# Stepwise mutation of a nanobody against ribosomal silencing factor RsfS

Target, RsfS from Spirochaetota: MGGTVLDSKAFAYQSAEILAQHKALNVLVMDVHEIAGWADYFVLATSTSSTHMRGLQKHIEEFLDSEKIDLLNRPEVTDDQCWLLMDAQDVIINIMSAEAREFYDLESLWFNAPRFAVTFRGNGI

Starting nanobody, numbered sequentially along its chain: EVQLVESGGGVVQPGGSLRLSCVASRITYRIVLIAWYRQTPGNQRDWLATIHAPGFTQYADSVKGRFTVSRDNAKNTVYLQMNSLRPEDTALYYCRDEGYRYWGQGTLVTVSS

In silico complex, binder last:
Amino acid sequence: MGGTVLDSKAFAYQSAEILAQHKALNVLVMDVHEIAGWADYFVLATSTSSTHMRGLQKHIEEFLDSEKIDLLNRPEVTDDQCWLLMDAQDVIINIMSAEAREFYDLESLWFNAPRFAVTFRGNGI
Amino acid sequence: EVQLVESGGGVVQPGGSLRLSCVASRITYRIVLIAWYRQTPGNQRDWLATIHAPGFTQYADSVKGRFTVSRDNAKNTVYLQMNSLRPEDTALYYCRDEGYRYWGQGTLVTVSS
């Protein structure tokens, strides 16, 4: 069954491109659909400040609105604002400080997942 | 090497409750992402719930509202609170660290009608 909206792969990559367009560092898409059993993709991006993190969140939320996608849960953020998680159905978007990204090391957690770095492509749609 | 051990299973009547525990073998092990699964004979393991290091949680539709996952960092333990149990919840229950992805022995839950 195909969706009438972006499938999870297309959504993951478009979200990653938006993050890269807005200067998130080290944007990465990890394909976990054969591994996790409960999610298809993890998107990782590094923010450089709490203000930058909120800006990235806003851009993703604008994309969700344009695609008429509702989040399953409200975005969650740690008390120290070093990790923001957006559960966009089968795609889990993670915006993290560099320190949190190294500390929690989701990349090593999913070491067997195919992964693809994403750079800005010049169009967000 | 880290090993997770499930416990707390048992026999319970329909409508009852159980709390399962998932304990890491080393106190210094940092739990980043733990998922609960269950399995009936002849079937694949079904995902139930996930908890991330800072406490973020996700649930399968089949258990949302009845099951709650939580963690106690001081005890290096993750819990699955199961309420309003039904006969179809009878299964072998597993916790798994999604980074290491091995299966322990599991803990058996039997809901007898």

All structures and binding outcomes here were predicted by computation, and none was measured.

## Step 1: p.Arg96Ser and p.Gly99Leu

The p.Arg96Ser, p.Gly99Leu variant was one to drop, as it was predicted to bind worse than the starting design, the first baseline. In the binder's CDR3, Arg96 had only grazed target Ile35 and Ala36, and Gly99 had lain at the edge of target Leu109 and Phe111. The variant could not be placed reliably on RsfS, so contacts could not explain the loss.

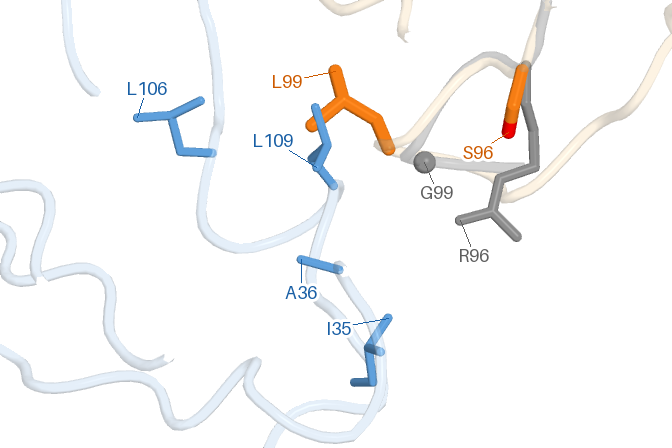
Close-up of p.Arg96Ser and p.Gly99Leu, overlaid on the baseline's pose near target Ile35, Ala36 and Leu109, with old side chains gray, new ones orange and target residues blue. Here and below, any dashes link polar atoms that lie close in one sampled model; some don't hold up in repeat predictions, and the text doesn't count them.

## Step 2: p.His52Tyr and p.Phe56Tyr

Next came p.His52Tyr and p.Phe56Tyr, which hurt predicted binding and were discarded. In CDR2, His52 had rested on target Leu85, while Phe56 had covered target Glu76, Val77, Thr78, Trp83 and Leu85. Tyrosine hydroxyls may have been hard to accommodate on this partly hydrophobic surface, but no dependable pose emerged to check that idea.

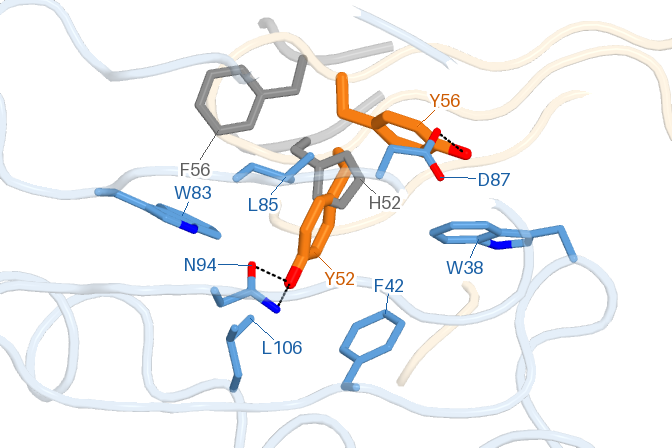
Close-up of p.His52Tyr and p.Phe56Tyr with target Trp38, Trp83, Leu85 and Asp87.

## Step 3: p.Leu33Val, p.His52Phe, p.Glu98Gly and p.Gly99Glu

Together, p.Leu33Val, p.His52Phe, p.Glu98Gly and p.Gly99Glu improved predicted binding, and the variant became the baseline. In CDR1, Val33 kept leucine's contacts with target Trp38, Leu109 and Trp110. Phe52 reached beyond target Leu85 to Trp38 and Trp83, nonpolar neighbors well suited to a phenyl ring.

In CDR3, the binder gave up Glu98's hydrogen bond to target Trp38 and Arg101's contact with target Ile35. The new Glu99, however, nestled against target Ile35, Trp110, Phe111 and Asn112. Its backbone hydrogen-bonded to that of Leu109, and it also bonded to the Phe111 and Asn112 backbones and the Asn112 side chain. This network plausibly helped, although no single mutation could be credited.

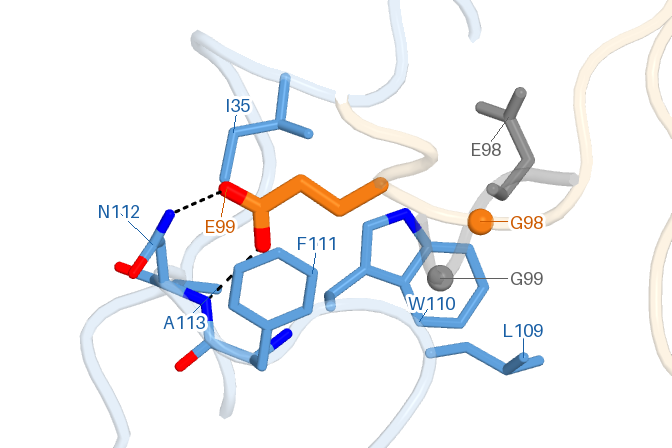
Close-up of p.Glu98Gly and p.Gly99Glu, with the earlier binder overlaid on the variant's pose, beside target Leu109, Trp110, Phe111 and Asn112.

## Step 4: p.Ala35Gly, p.Thr50Ile and p.Asp97Pro

Carrying p.Ala35Gly, p.Thr50Ile and p.Asp97Pro, the nanobody was predicted to bind more weakly, so the baseline stood. Ile50 in CDR2 leaned on target Trp38 as threonine had, but Gly35 in CDR1 and Pro97 in CDR3 lost faint contacts with target Trp38 and Leu109, respectively. Although other contacts formed, the binder's Glu99 lost its backbone bond to target Leu109, perhaps because proline reshaped the loop.

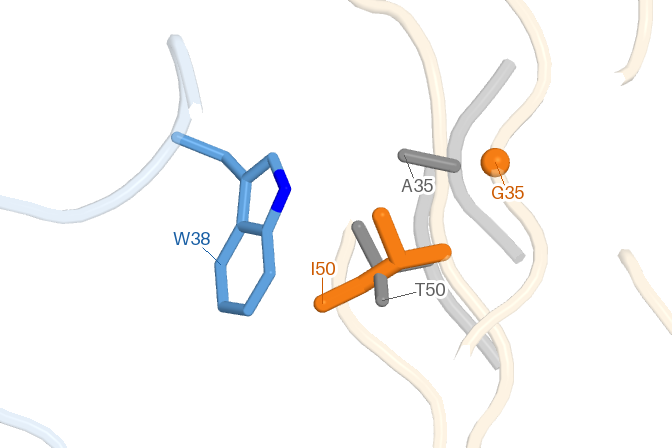
Close-up of p.Ala35Gly and p.Thr50Ile with target Trp38.

## Step 5: p.Phe52Ile and p.Glu99Asn

With p.Phe52Ile and p.Glu99Asn in place, predicted binding was far weaker than for the baseline, and both were rejected. The binder lost the ring that had met target Trp38, Trp83 and Leu85, along with the glutamate bonded to target Phe111 and Asn112. Asparagine is shorter and uncharged, so it may not have sustained those bonds, but the pose was too uncertain to tell.

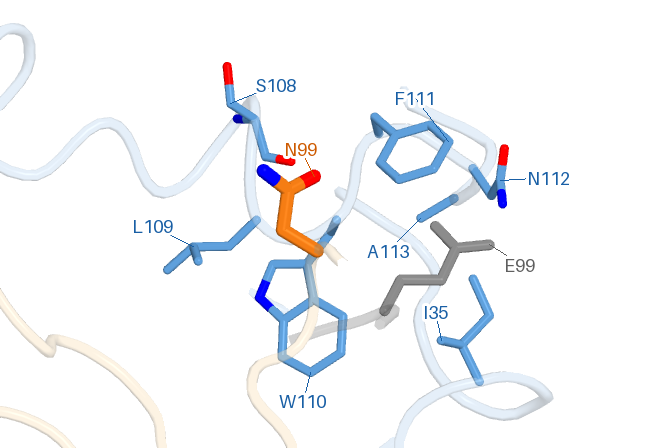
Close-up of p.Glu99Asn with target Leu109, Trp110, Phe111 and Asn112.

## Step 6: p.Arg30Pro and p.Glu99Gly

The p.Arg30Pro, p.Glu99Gly variant was set aside, with a prediction of poorer binding. Pro30 in CDR1 still lay against target Phe103, as arginine had. Gly99, with no side chain, merely brushed target Leu109 and made none of glutamate's hydrogen bonds, which made it the likelier cause.

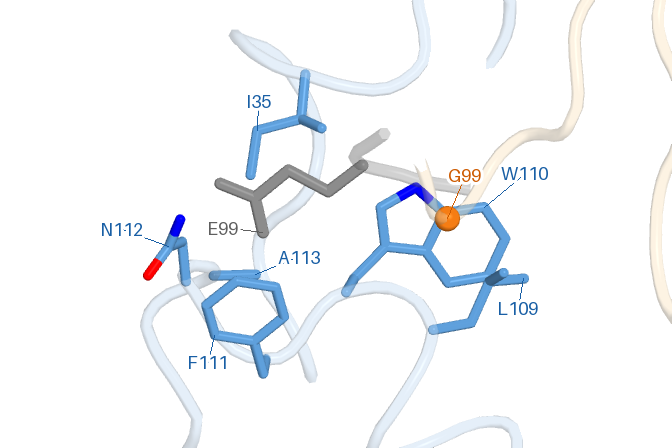
Close-up of p.Glu99Gly with target Ile35, Leu109, Phe111 and Asn112.

## Step 7: p.Gln58Trp

Consider p.Gln58Trp, which hurt predicted binding and was not kept. Gln58 in CDR2 had rested on target Trp38 and hydrogen-bonded to target Asp87. Tryptophan touched both but made no such bond, and the binder's distant Glu99 lost its bond to the target's Asn112 side chain. The bulky ring may have nudged the whole binder out of position.

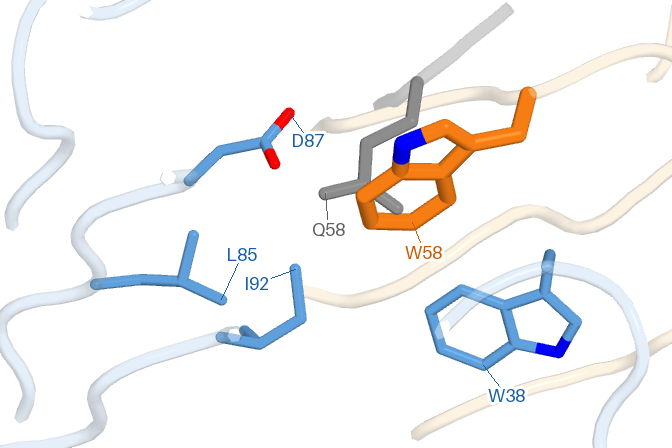
Close-up of p.Gln58Trp with target Trp38, Leu85, Asp87 and Ile92.

## Step 8: p.Gln58Leu

On its own, p.Gln58Leu improved predicted binding and entered the baseline. Leu58 also lay against target Trp38 and Asp87 without a hydrogen bond, so that bond was evidently dispensable. A medium-sized nonpolar side chain seemed to suit the edge of Trp38 better than either polar glutamine or large tryptophan.

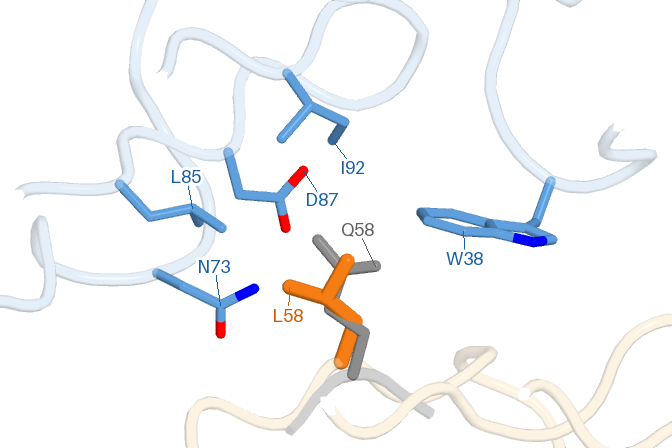
Close-up of p.Gln58Leu with target Trp38, Leu85, Asp87 and Ile92.

## Step 9: p.Tyr29Arg, p.Val32Pro and p.Phe56Thr

Carrying p.Tyr29Arg, p.Val32Pro and p.Phe56Thr, the nanobody was predicted to be a stronger binder, and it replaced the baseline. In CDR1, position 29 made no lasting contact before or after. Val32 had touched target Tyr104, whereas Pro32 fitted among target Trp83, Tyr104, Leu106 and Leu109, a hydrophobic cluster suited to its compact ring.

In CDR2, Thr56 kept only target Leu85 from phenylalanine's broad footprint, but the binder's Pro54 took over target Glu76 and Val77, and its Ala53 reached target Trp83. This repacking may have outweighed losses elsewhere, including the bond from binder Arg30 to the target's Phe103 backbone.

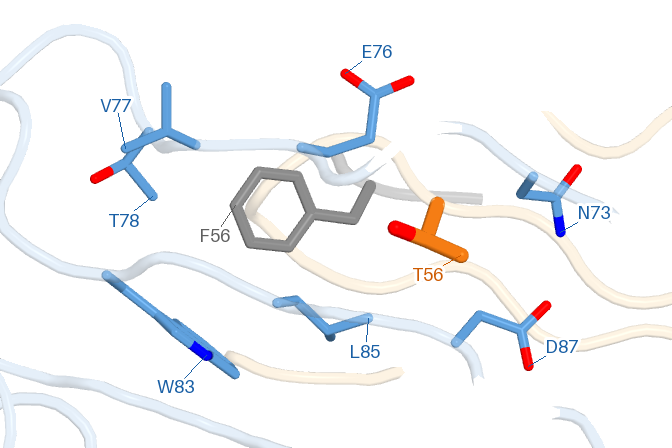
Close-up of p.Phe56Thr with target Glu76, Val77, Thr78, Trp83 and Leu85.

## Step 10: p.Ala35Gly and p.Glu99Val

With p.Ala35Gly and p.Glu99Val in place, predicted binding fell far below the baseline, which was retained. Gly35 lost alanine's contact with target Trp38. Val99 still touched target Ile35 and Trp110, but its nonpolar side chain could not hydrogen-bond to target Phe111 or Asn112. The binder's framework Tyr37 also lost its bonds to target Ala36 and Trp38, so either mutation could have contributed.

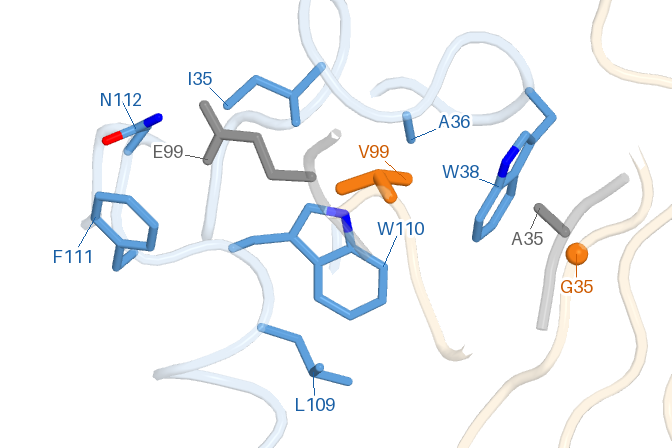
Close-up of p.Ala35Gly and p.Glu99Val with target Ile35, Trp38, Trp110 and Asn112.

## Step 11: p.Arg30Pro and p.Ala53Ile

The p.Arg30Pro, p.Ala53Ile variant was a keeper: it was predicted to bind better and became the baseline. Ile53 in CDR2 met target Trp83 and Tyr104 as alanine had, but offered those rings more nonpolar surface. Pro30 kept target Phe103 and released Tyr104, while the binder's Arg29 now lay against Tyr104 and hydrogen-bonded to the Phe103 backbone. Proline was thus acceptable at position 30, further implicating the lost glutamate in step 6.

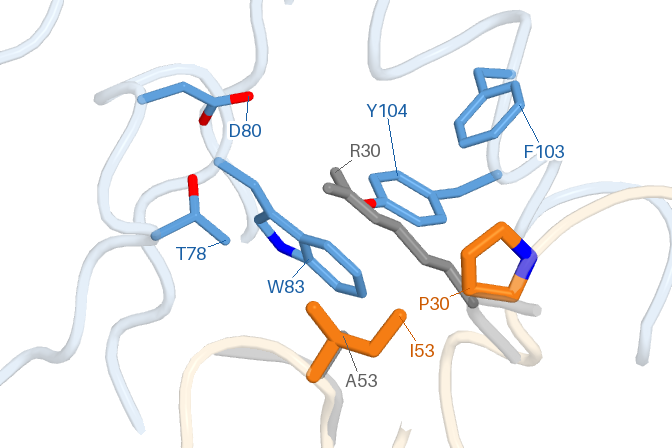
Close-up of p.Arg30Pro and p.Ala53Ile with target Trp83, Phe103 and Tyr104.

## Step 12: p.Thr50Met, p.Pro54Leu, p.Glu99His and p.Arg101Trp

Next came p.Thr50Met, p.Pro54Leu, p.Glu99His and p.Arg101Trp, which badly hurt predicted binding and were discarded. In the baseline, Thr50 had touched target Trp38, Pro54 the patch around target Trp83, and Arg101 target Phe111, beside Glu99's hydrogen bonds. Bulkier side chains may have crowded these sites, but without a trustworthy pose the cause stayed unresolved.

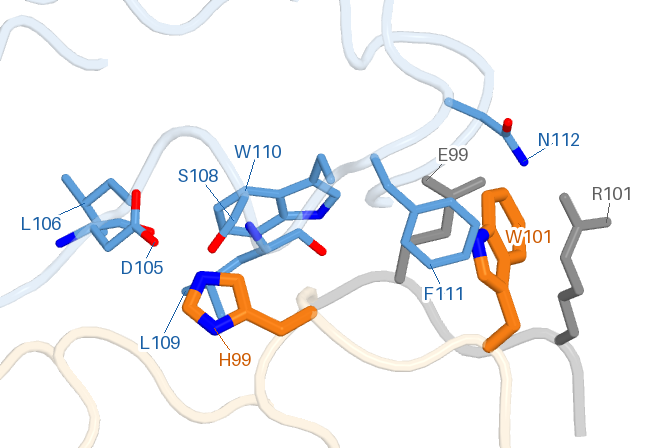
Close-up of p.Glu99His and p.Arg101Trp, overlaid on the baseline's pose near target Leu109, Trp110, Phe111 and Asn112.

## Step 13: p.Pro54Phe and p.Glu99Arg

Together, p.Pro54Phe and p.Glu99Arg greatly weakened predicted binding, and neither was kept. Phenylalanine replaced the small ring that had fitted against target Glu76, Val77, Thr78, Trp83 and Leu85. Arginine, a hydrogen-bond donor, was probably a poor substitute for the acceptor beside target Phe111 and Asn112. No reliable pose was available to confirm either explanation.

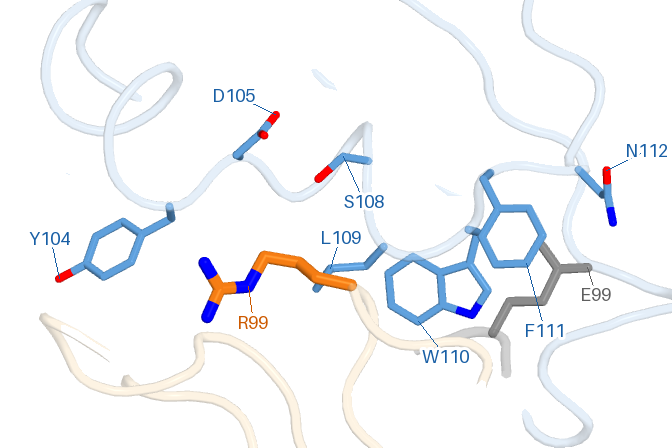
Close-up of p.Glu99Arg, overlaid on the baseline's pose near target Leu109, Trp110, Phe111 and Asn112.

## Step 14: p.Pro54Ser

Carrying p.Pro54Ser alone, the nanobody was predicted to be a far weaker binder, so proline stayed. Ser54 only skimmed target Glu76 and Leu85, abandoning the rest of proline's patch. The binder's Ala35, Phe52 and Leu58 also lost contact with target Trp38, Trp83 and Asp87, respectively. Proline probably supplied both a close nonpolar fit and the rigidity that held CDR2 in shape.

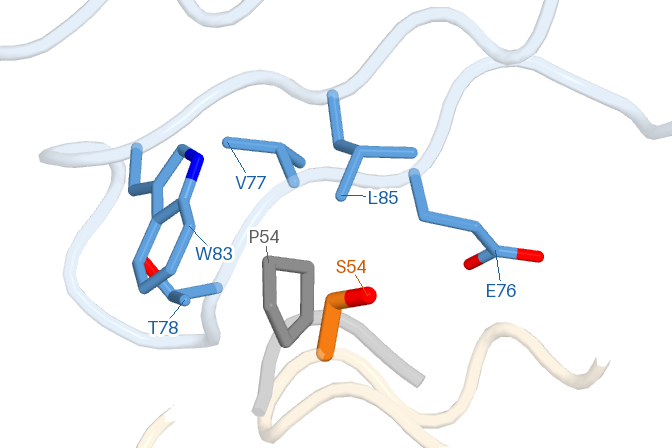
Close-up of p.Pro54Ser with target Glu76, Val77, Thr78, Trp83 and Leu85.

## Step 15: p.Pro32Leu

With p.Pro32Leu in place, predicted binding was far weaker, and the baseline was unchanged. Leu32 touched the same target residues as proline: Trp83, Tyr104, Leu106 and Leu109. However, the binder's Arg29 lost its hydrogen bond and its packing at target Phe103 and Tyr104. The larger, more flexible residue may have displaced neighboring parts of CDR1.

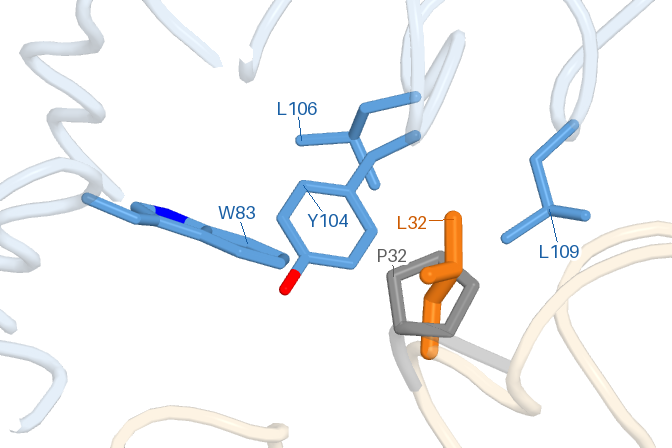
Close-up of p.Pro32Leu with target Trp83, Tyr104, Leu106 and Leu109.

## Step 16: p.Pro32Trp and p.Glu99Leu

The p.Pro32Trp, p.Glu99Leu variant was dropped, being predicted to bind far worse. Trp32 added target Phe42 and Trp110 to proline's contacts, yet the binder's Arg29 again came away from the target. Leu99 lay against target Val32, Ile35, Ala36 and Leu109, without glutamate's hydrogen bonds. The new packing, and a new bond from binder Arg96 to the target's Ile35 backbone, apparently did not compensate.

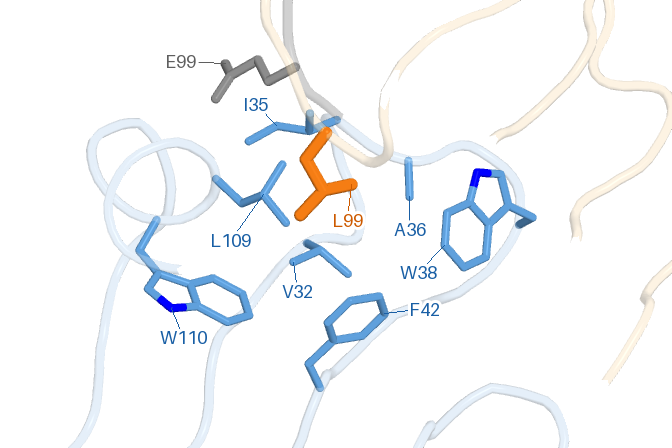
Close-up of p.Glu99Leu with target Val32, Ile35, Ala36 and Leu109.

## The resulting nanobody

The best design was the step 11 baseline, which combined the mutations of steps 3, 8, 9 and 11. It had a confidently modelled interface and was predicted to bind far better than the starting nanobody.

Final sequence: EVQLVESGGGVVQPGGSLRLSCVASRITRPIPVIAWYRQTPGNQRDWLATIFIPGTTLYADSVKGRFTVSRDNAKNTVYLQMNSLRPEDTALYYCRDGEYRYWGQGTLVTVSS

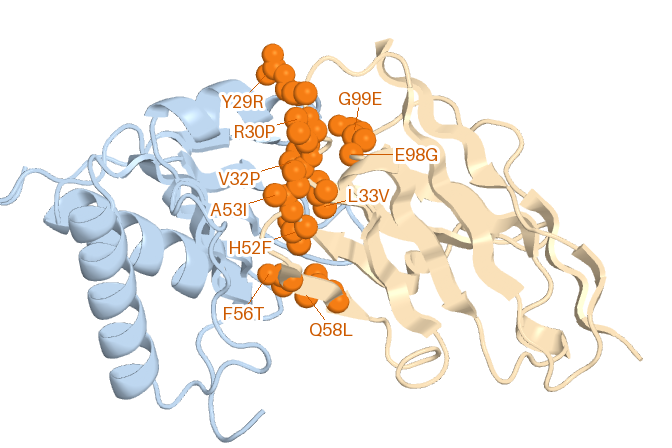
The whole final complex, with the target pale blue, the binder pale orange and side chains that differ from the start shown as orange spheres.

## What RsfS wants from a binder

The predictions favored compact, rigid side chains against the target's hydrophobic surface. Binder Pro32 fitted among target Trp83, Tyr104, Leu106 and Leu109, and binder Pro54 covered the patch from Glu76 to Leu85. The binder's Phe52 and Ile53 added nonpolar bulk around target Trp83, while its Val33, Ala35, Trp47, Thr50 and Leu58 surrounded target Trp38. At position 58, leucine was preferred over glutamine and tryptophan.

The models also favored polar anchors. Binder Glu99 bonded to the target's Leu109–Asn112 stretch, Arg29 to the Phe103 backbone, and Tyr37 to Ala36 and Trp38. Every variant that replaced Glu99 was predicted to bind worse, although each carried other mutations too.

The predictions argued against replacing either Pro32 or Pro54, removing the acidic side chain at 99, or putting a large ring at 58. They did not reward extra contacts that came at the expense of these anchors.